# Designing a minibinder for a Cystobacter TIGR02265 family protein

The target is a TIGR02265 family protein from Cystobacter, or possibly one domain of it.

Target sequence: MTPTHTTRGLFVRSFQAAVLALGEGDAEVLERCRQVWAQHDTYVDSFYYPSRLQLEVLDVALSPLAARHGGPARVLRMLGRRCVRDFLASHIGRALLVAAGSDARRLLSHAPEAYRIAVSGSVHSLRWLGPNHCEWTMHRDFMPMPFQEGVIQGLFEEARILGVTVFGRQLDTLEGAYDISWR

The starting design is a 90-residue minibinder: MKDKKVLKKFKKELKKLLKKEDFKFPDPEFAEKALEILAKMMEEGAKKGTLSPEEADVLFKLLVAIWDRYFGGFDEEDFEEFFEEFEEEE

The predicted pose of the binder on its target:
Amino acid sequence: MTPTHTTRGLFVRSFQAAVLALGEGDAEVLERCRQVWAQHDTYVDSFYYPSRLQLEVLDVALSPLAARHGGPARVLRMLGRRCVRDFLASHIGRALLVAAGSDARRLLSHAPEAYRIAVSGSVHSLRWLGPNHCEWTMHRDFMPMPFQEGVIQGLFEEARILGVTVFGRQLDTLEGAYDISWR
Amino acid sequence: MKDKKVLKKFKKELKKLLKKEDFKFPDPEFAEKALEILAKMMEEGAKKGTLSPEEADVLFKLLVAIWDRYFGGFDEEDFEEFFEEFEEEE
Repeated sequence: MTPTHTTRGLFVRSFQAAVLALGEGDAEVLERCRQVWAQHDTYVDSFYYPSRLQLEVLDVALSPLAARHGGPARVLRMLGRRCVRDFLASHIGRALLVAAGSDARRLLSHAPEAYRIAVSGSVHSLRWLGPNHCEWTMHRDFMPMPFQEGVIQGLFEEARILGVTVFGRQLDTLEGAYDISWR
Repeated sequence: MKDKKVLKKFKKELKKLLKKEDFKFPDPEFAEKALEILAKMMEEGAKKGTLSPEEADVLFKLLVAIWDRYFGGFDEEDFEEFFEEFEEEE
């Protein structure tokens, strides 16, 4: 992983909020997460932070959260869904939703570039497989595959596009492909 | 060009911002204010029904380009050259 793989503070704080919500009532897990976050004095929405920070949080939190929420894949999907929802409330995220106009093809045509605003260092490509079917490939992606499934699901939900199905495949250590279809 | 009016409006707002405040480039605050202006223009146009899908696409691409490459490393004349690329041709 390159030292330039960074995550914007807005997304870091959205991830913090998601972890705090899912870990409510488990003071030990949350204290360990706060120790990871204490590596930086402040988290400012516009600043960049090393993306490995998110992985360090998962190292301490994923197993305990999985025990409470029905398994690690489910927790990761919940985290991804919550994070993208918060991003879409930002100026940049709202601009994405305006550009999409509740149209899935328009949403997907813009979403990879919007993702790069929040997280630098990854490369994205789309392959259109039909009028209601697209494959989104993420290269140099640091997050577990179910997390990105949650991100994509939340993206469609916030755009008010229902009936979406997302299925991820791990192609390589840092490469995932996401099969997306909608009604 | 159909979307030339919205680009000129955004460029005018940026010039106002540059004259009003003294930024030291690269300056994250300038980038954030420029993105805020752009996003507000898009939201306002959508609410009023005065922003076409094509205009929204152009403004979103501009938002990404501003974020990705330009604010933090160039001056007012670089903005002029940048916007000419988006205003080009029909």

The site is mostly helical, spanning target residues His91 to Ile117, with Arg8 on a strand and Ser46 in a loop. The binder faces it with its second and third helices. All structures and outcomes here are computed rather than measured. Each trial compares one binder mutation with the baseline, the best design so far.

## Trial 1

Does p.Phe60Ile improve or worsen predicted binding? It worsens it.

Binder Phe60, in helix 3, rests against target Ala95, Leu96, Ala99 and His110. Isoleucine loses the Leu96 contact, although binder Ala56 now meets target Ala99. The smaller, branched side chain probably fills this largely nonpolar patch less well. Phe60 stays.

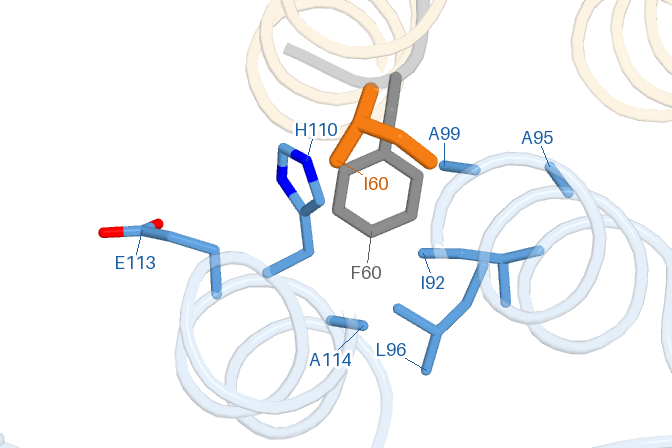
p.Phe60Ile near target Ala95, Leu96, Ala99 and His110, with the old side chain gray, the new one orange and target residues blue. The close-ups each come from a single predicted structure, whose polar contacts are dashed; the text follows the consensus of the predictions, so the two can differ.

## Trial 2

Is p.Glu43Gln likely to make the binder stickier? No, binding is likely about unchanged.

Binder Glu43, in helix 2, lies against target Arg94 and forms a salt bridge with it. Glutamine loses the bridge but keeps the packing, while binder Phe71 gains contact with target Ser46. A neutral side chain of equal length apparently suffices. The baseline stands.

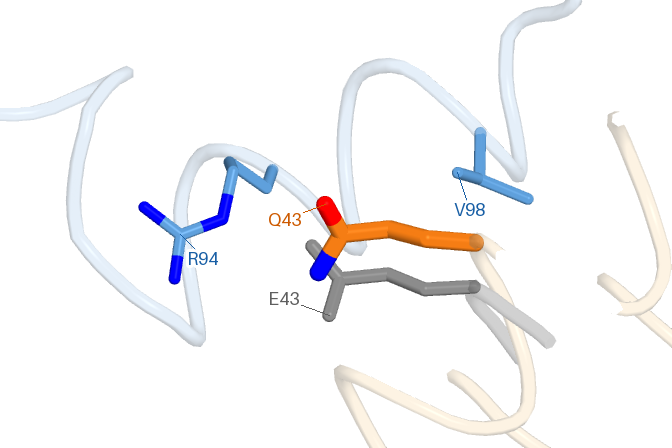
p.Glu43Gln beside target Arg94 and Val98.

## Trial 3

Does p.Phe60Arg retain less predicted affinity than the baseline? Yes, far less.

The model can no longer place the binder reliably, so the new contacts are unknown. Burying a charge where the ring meets target Ala95, Leu96 and Ala99 is probably costly. The mutation is dropped.

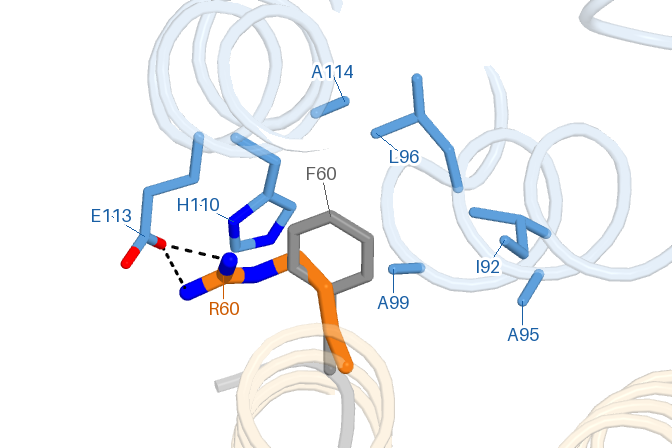
p.Phe60Arg with target Ala95, Leu96, Ala99 and His110.

## Trial 4

Is predicted binding enhanced by p.Phe60Asp? No, it is greatly diminished.

Again, no dependable binding arrangement emerges. Aspartate is short as well as charged, and cannot supply the ring's broad nonpolar surface. Together, the variants suggest that binder position 60 needs hydrophobic bulk, so Phe60 remains.

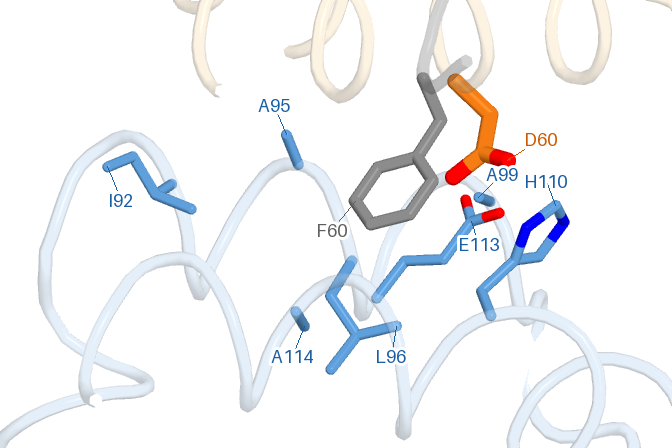
p.Phe60Asp laid onto the earlier design's pose, near target Ala95, Leu96, Ala99 and His110.

## Trial 5

Is p.Glu43Lys expected to improve or worsen binding? To worsen it.

Both the packing and the salt bridge with target Arg94 disappear, and lysine finds no lasting partner. Since neutral glutamine is tolerated, repulsion between positive charges is a plausible cause. Glu43 stays.

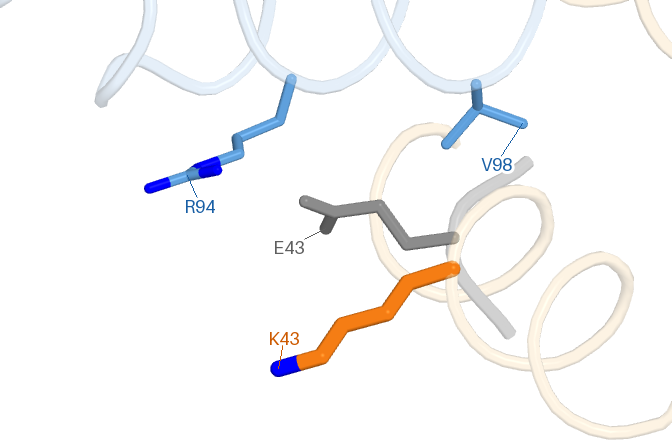
p.Glu43Lys beside target Arg94 and Val98.

## Trial 6

Is p.Glu32Asp likely to give a stickier binder? No, likely much the same.

Binder Glu32, in helix 2, touches target Ser46. The shorter aspartate gives this up and only grazes target His91, suggesting that the original contact contributes little. The baseline is unchanged.

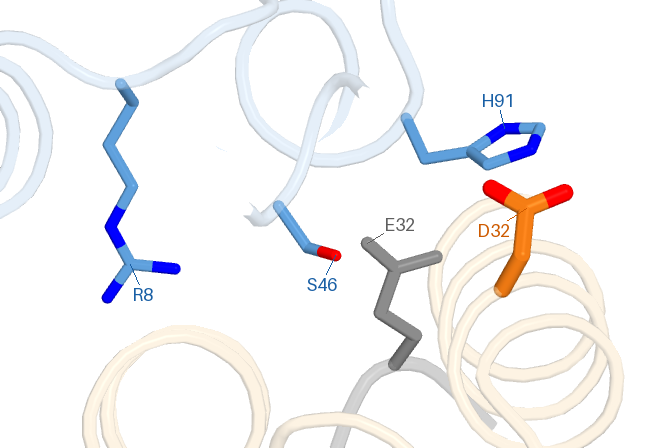
p.Glu32Asp with target Arg8, Ser46 and His91.

## Trial 7

Does p.Asp57Glu hold less predicted affinity than the baseline? No, about the same.

At this helix 3 position, either acid forms a salt bridge with target Arg106 and a hydrogen bond with target His110. Glutamate adds packing against Arg106. Binder Glu54 also pairs with Arg106 and binder Ala56 meets target Val98, but binder Pro53 loses its backbone hydrogen bond to Arg106. These shifts may cancel out. Asp57 is retained.

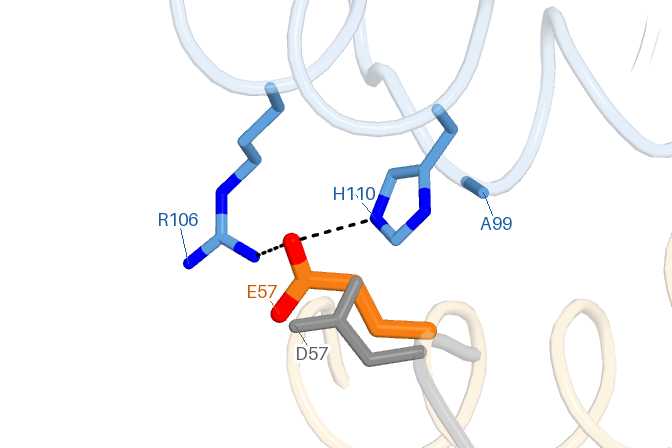
p.Asp57Glu near target Ala99, Arg106 and His110.

## Trial 8

Does p.Glu43Arg enhance modelled binding? No, it diminishes it.

The salt bridge gives way to a positive charge close to target Arg94. Binder Trp67 and Phe71 both gain contact with target Ser46, evidently without compensating. As with lysine, repulsion is the likely problem, and the mutation is set aside.

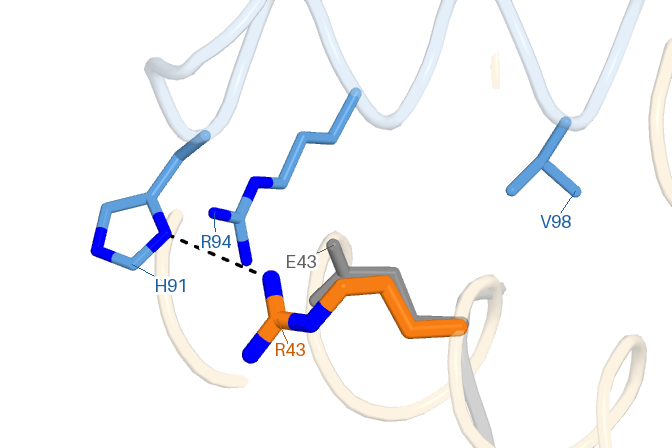
p.Glu43Arg with target His91, Arg94 and Val98.

## Trial 9

Does p.Ala39Val improve or worsen computed binding? It improves it.

In binder helix 2, Ala39 touches only target His91, whereas valine also reaches target Arg94. Binder Leu35 now meets His91, and binder Glu36 gains a hydrogen bond to His91 and a salt bridge with Arg94. Binder Glu43 stops packing against Arg94 but keeps its bridge. The extra methyl groups probably fill a gap and help settle the neighbouring side chains. This design becomes the baseline.

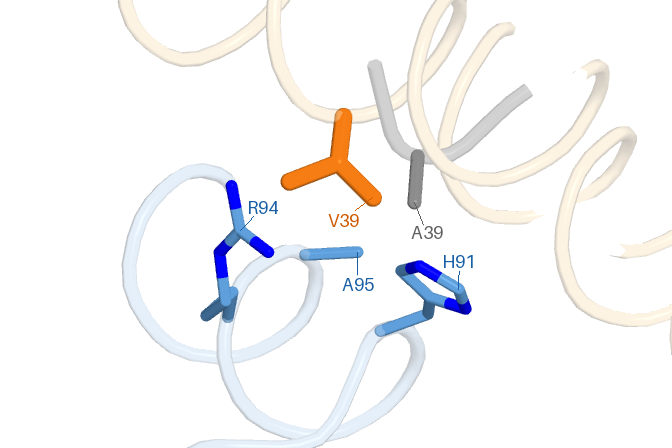
p.Ala39Val near target His91, Arg94 and Ala95.

## Trial 10

Is p.Pro53Asp likely to make the binder stickier? No, little change is expected.

Binder Pro53, in helix 3, hydrogen bonds to target Arg106 through its backbone. Aspartate preserves that bond and adds packing and a salt bridge, while binder Asp68 gains contact with target Ile117. Arg106 already pairs with binder Asp57, so another acid may add little. Pro53 stays.

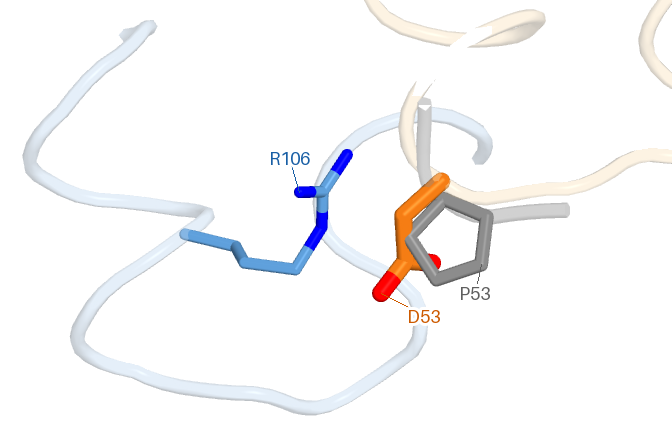
p.Pro53Asp beside target Arg106.

## Trial 11

Is p.Glu36Met predicted to retain less affinity than the baseline? Yes, it retains less.

Methionine at this helix 2 position leans on target His91 but cannot reproduce glutamate's hydrogen bond to it or the salt bridge with target Arg94. Binder Leu35 and Leu63 also lose contact with His91. The polar interactions seem worth more than nonpolar packing here, and Glu36 remains.

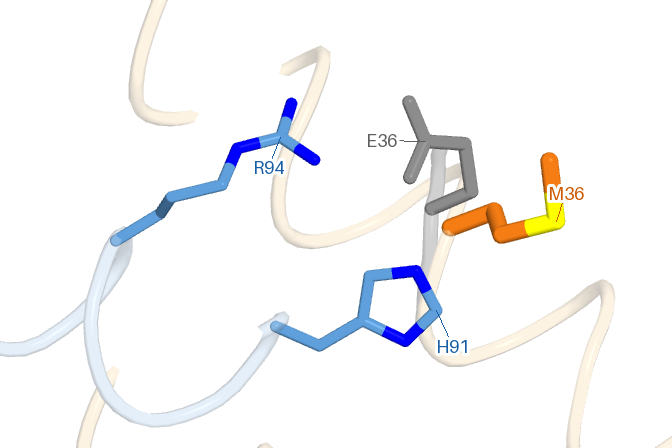
p.Glu36Met with target His91 and Arg94.

## Trial 12

Is computed binding enhanced by p.Glu43Asp? No, it falls sharply.

Aspartate keeps the charge but is one carbon shorter. It loses the salt bridge with target Arg94 and merely brushes target Val98. Binder Glu36 also loses its bonds to target His91 and Arg94. Given glutamine's result on the earlier baseline, reach appears more important than negative charge. Glu43 is kept.

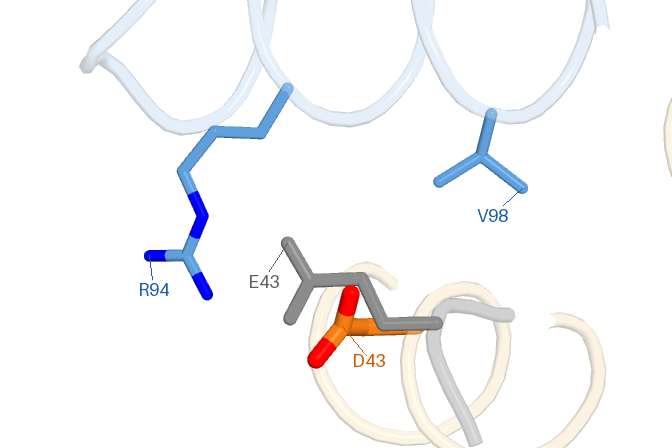
p.Glu43Asp beside target Arg94 and Val98.

## Trial 13

Does p.Leu35Lys improve or worsen predicted binding? It improves it.

Leucine and lysine both lie against target His91 from binder helix 2, and binder Leu63 loses a contact with target Ala95. The contacts do not explain the gain. Lysine may offer similar packing with a more water-friendly tip. It joins Val39 in the new baseline.

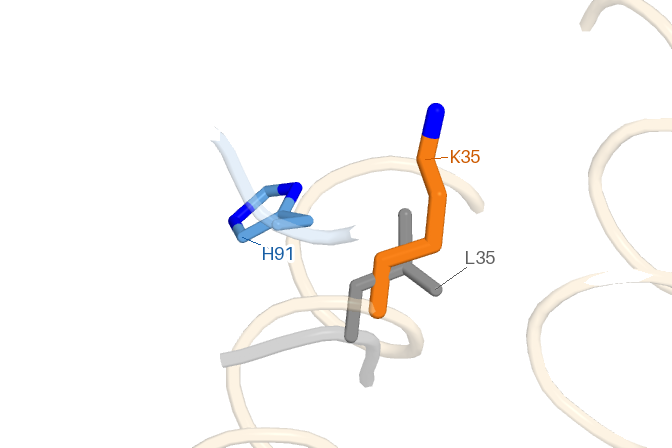
p.Leu35Lys beside target His91.

## Trial 14

Is p.Phe23Ala likely to give a stickier binder? No, likely a less sticky one.

Neither side chain at this binder loop position makes lasting contact with the target, so the interface offers no explanation. The ring may support the binder's own fold. Phe23 stays.

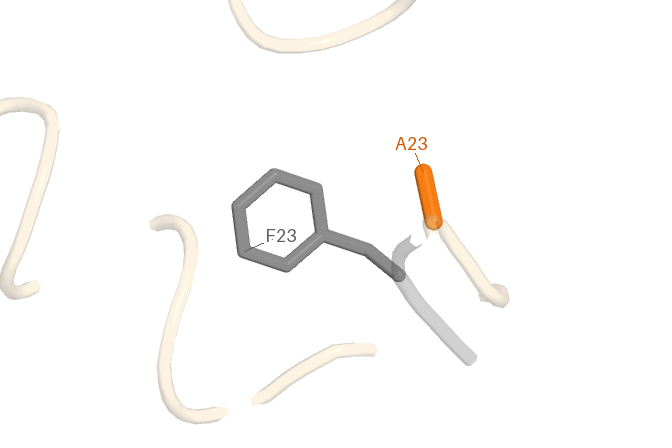
p.Phe23Ala, with no target residue close enough to be drawn.

## Trial 15

On the baseline carrying Lys35, does p.Pro53Asp retain less predicted affinity? No, about the same.

As before, aspartate keeps the backbone hydrogen bond to target Arg106 and adds packing and a salt bridge. The extra pairing again seems dispensable, and the mutation is not adopted.

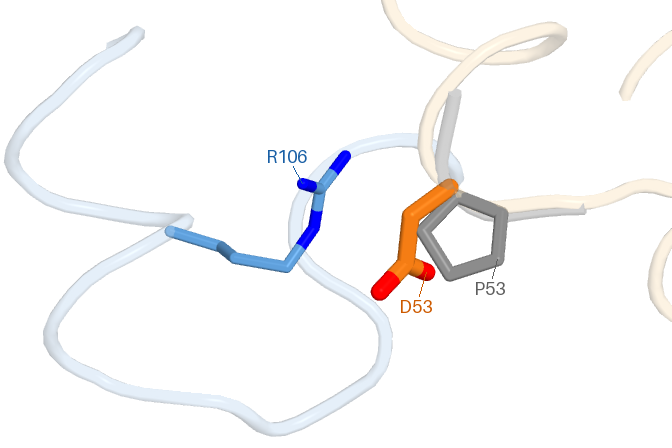
p.Pro53Asp with target Arg106.

## What the target wants

The best design carries p.Ala39Val and p.Leu35Lys. It is predicted to bind far better than the start, with a confidently modelled interface.

Final sequence: MKDKKVLKKFKKELKKLLKKEDFKFPDPEFAEKAKEILVKMMEEGAKKGTLSPEEADVLFKLLVAIWDRYFGGFDEEDFEEFFEEFEEEE

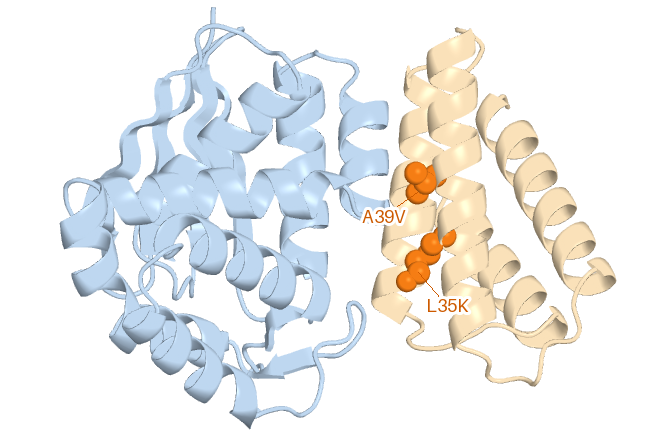
The final complex, with the target pale blue, the binder pale orange and side chains that differ from the start as orange spheres.

The predictions favor a large hydrophobic ring at binder position 60, against target Ile92, Ala95, Leu96, Ala99 and His110. Around target His91 and Arg94, they favor binder Val39 for packing, Glu36 for polar bonds, Lys35 over leucine, and a side chain with glutamate's reach at position 43. Either acid at binder position 57 suits target Arg106 and His110. Binder Met42, Leu63, Val64, Trp67 and Phe71 add nonpolar contacts, though no trial tests them.

In the binder, the predictions argue against isoleucine or a charge at position 60, aspartate or a positive charge at 43, methionine at 36, and trimming Phe23 to alanine. An extra salt bridge from position 53 brings no clear predicted benefit.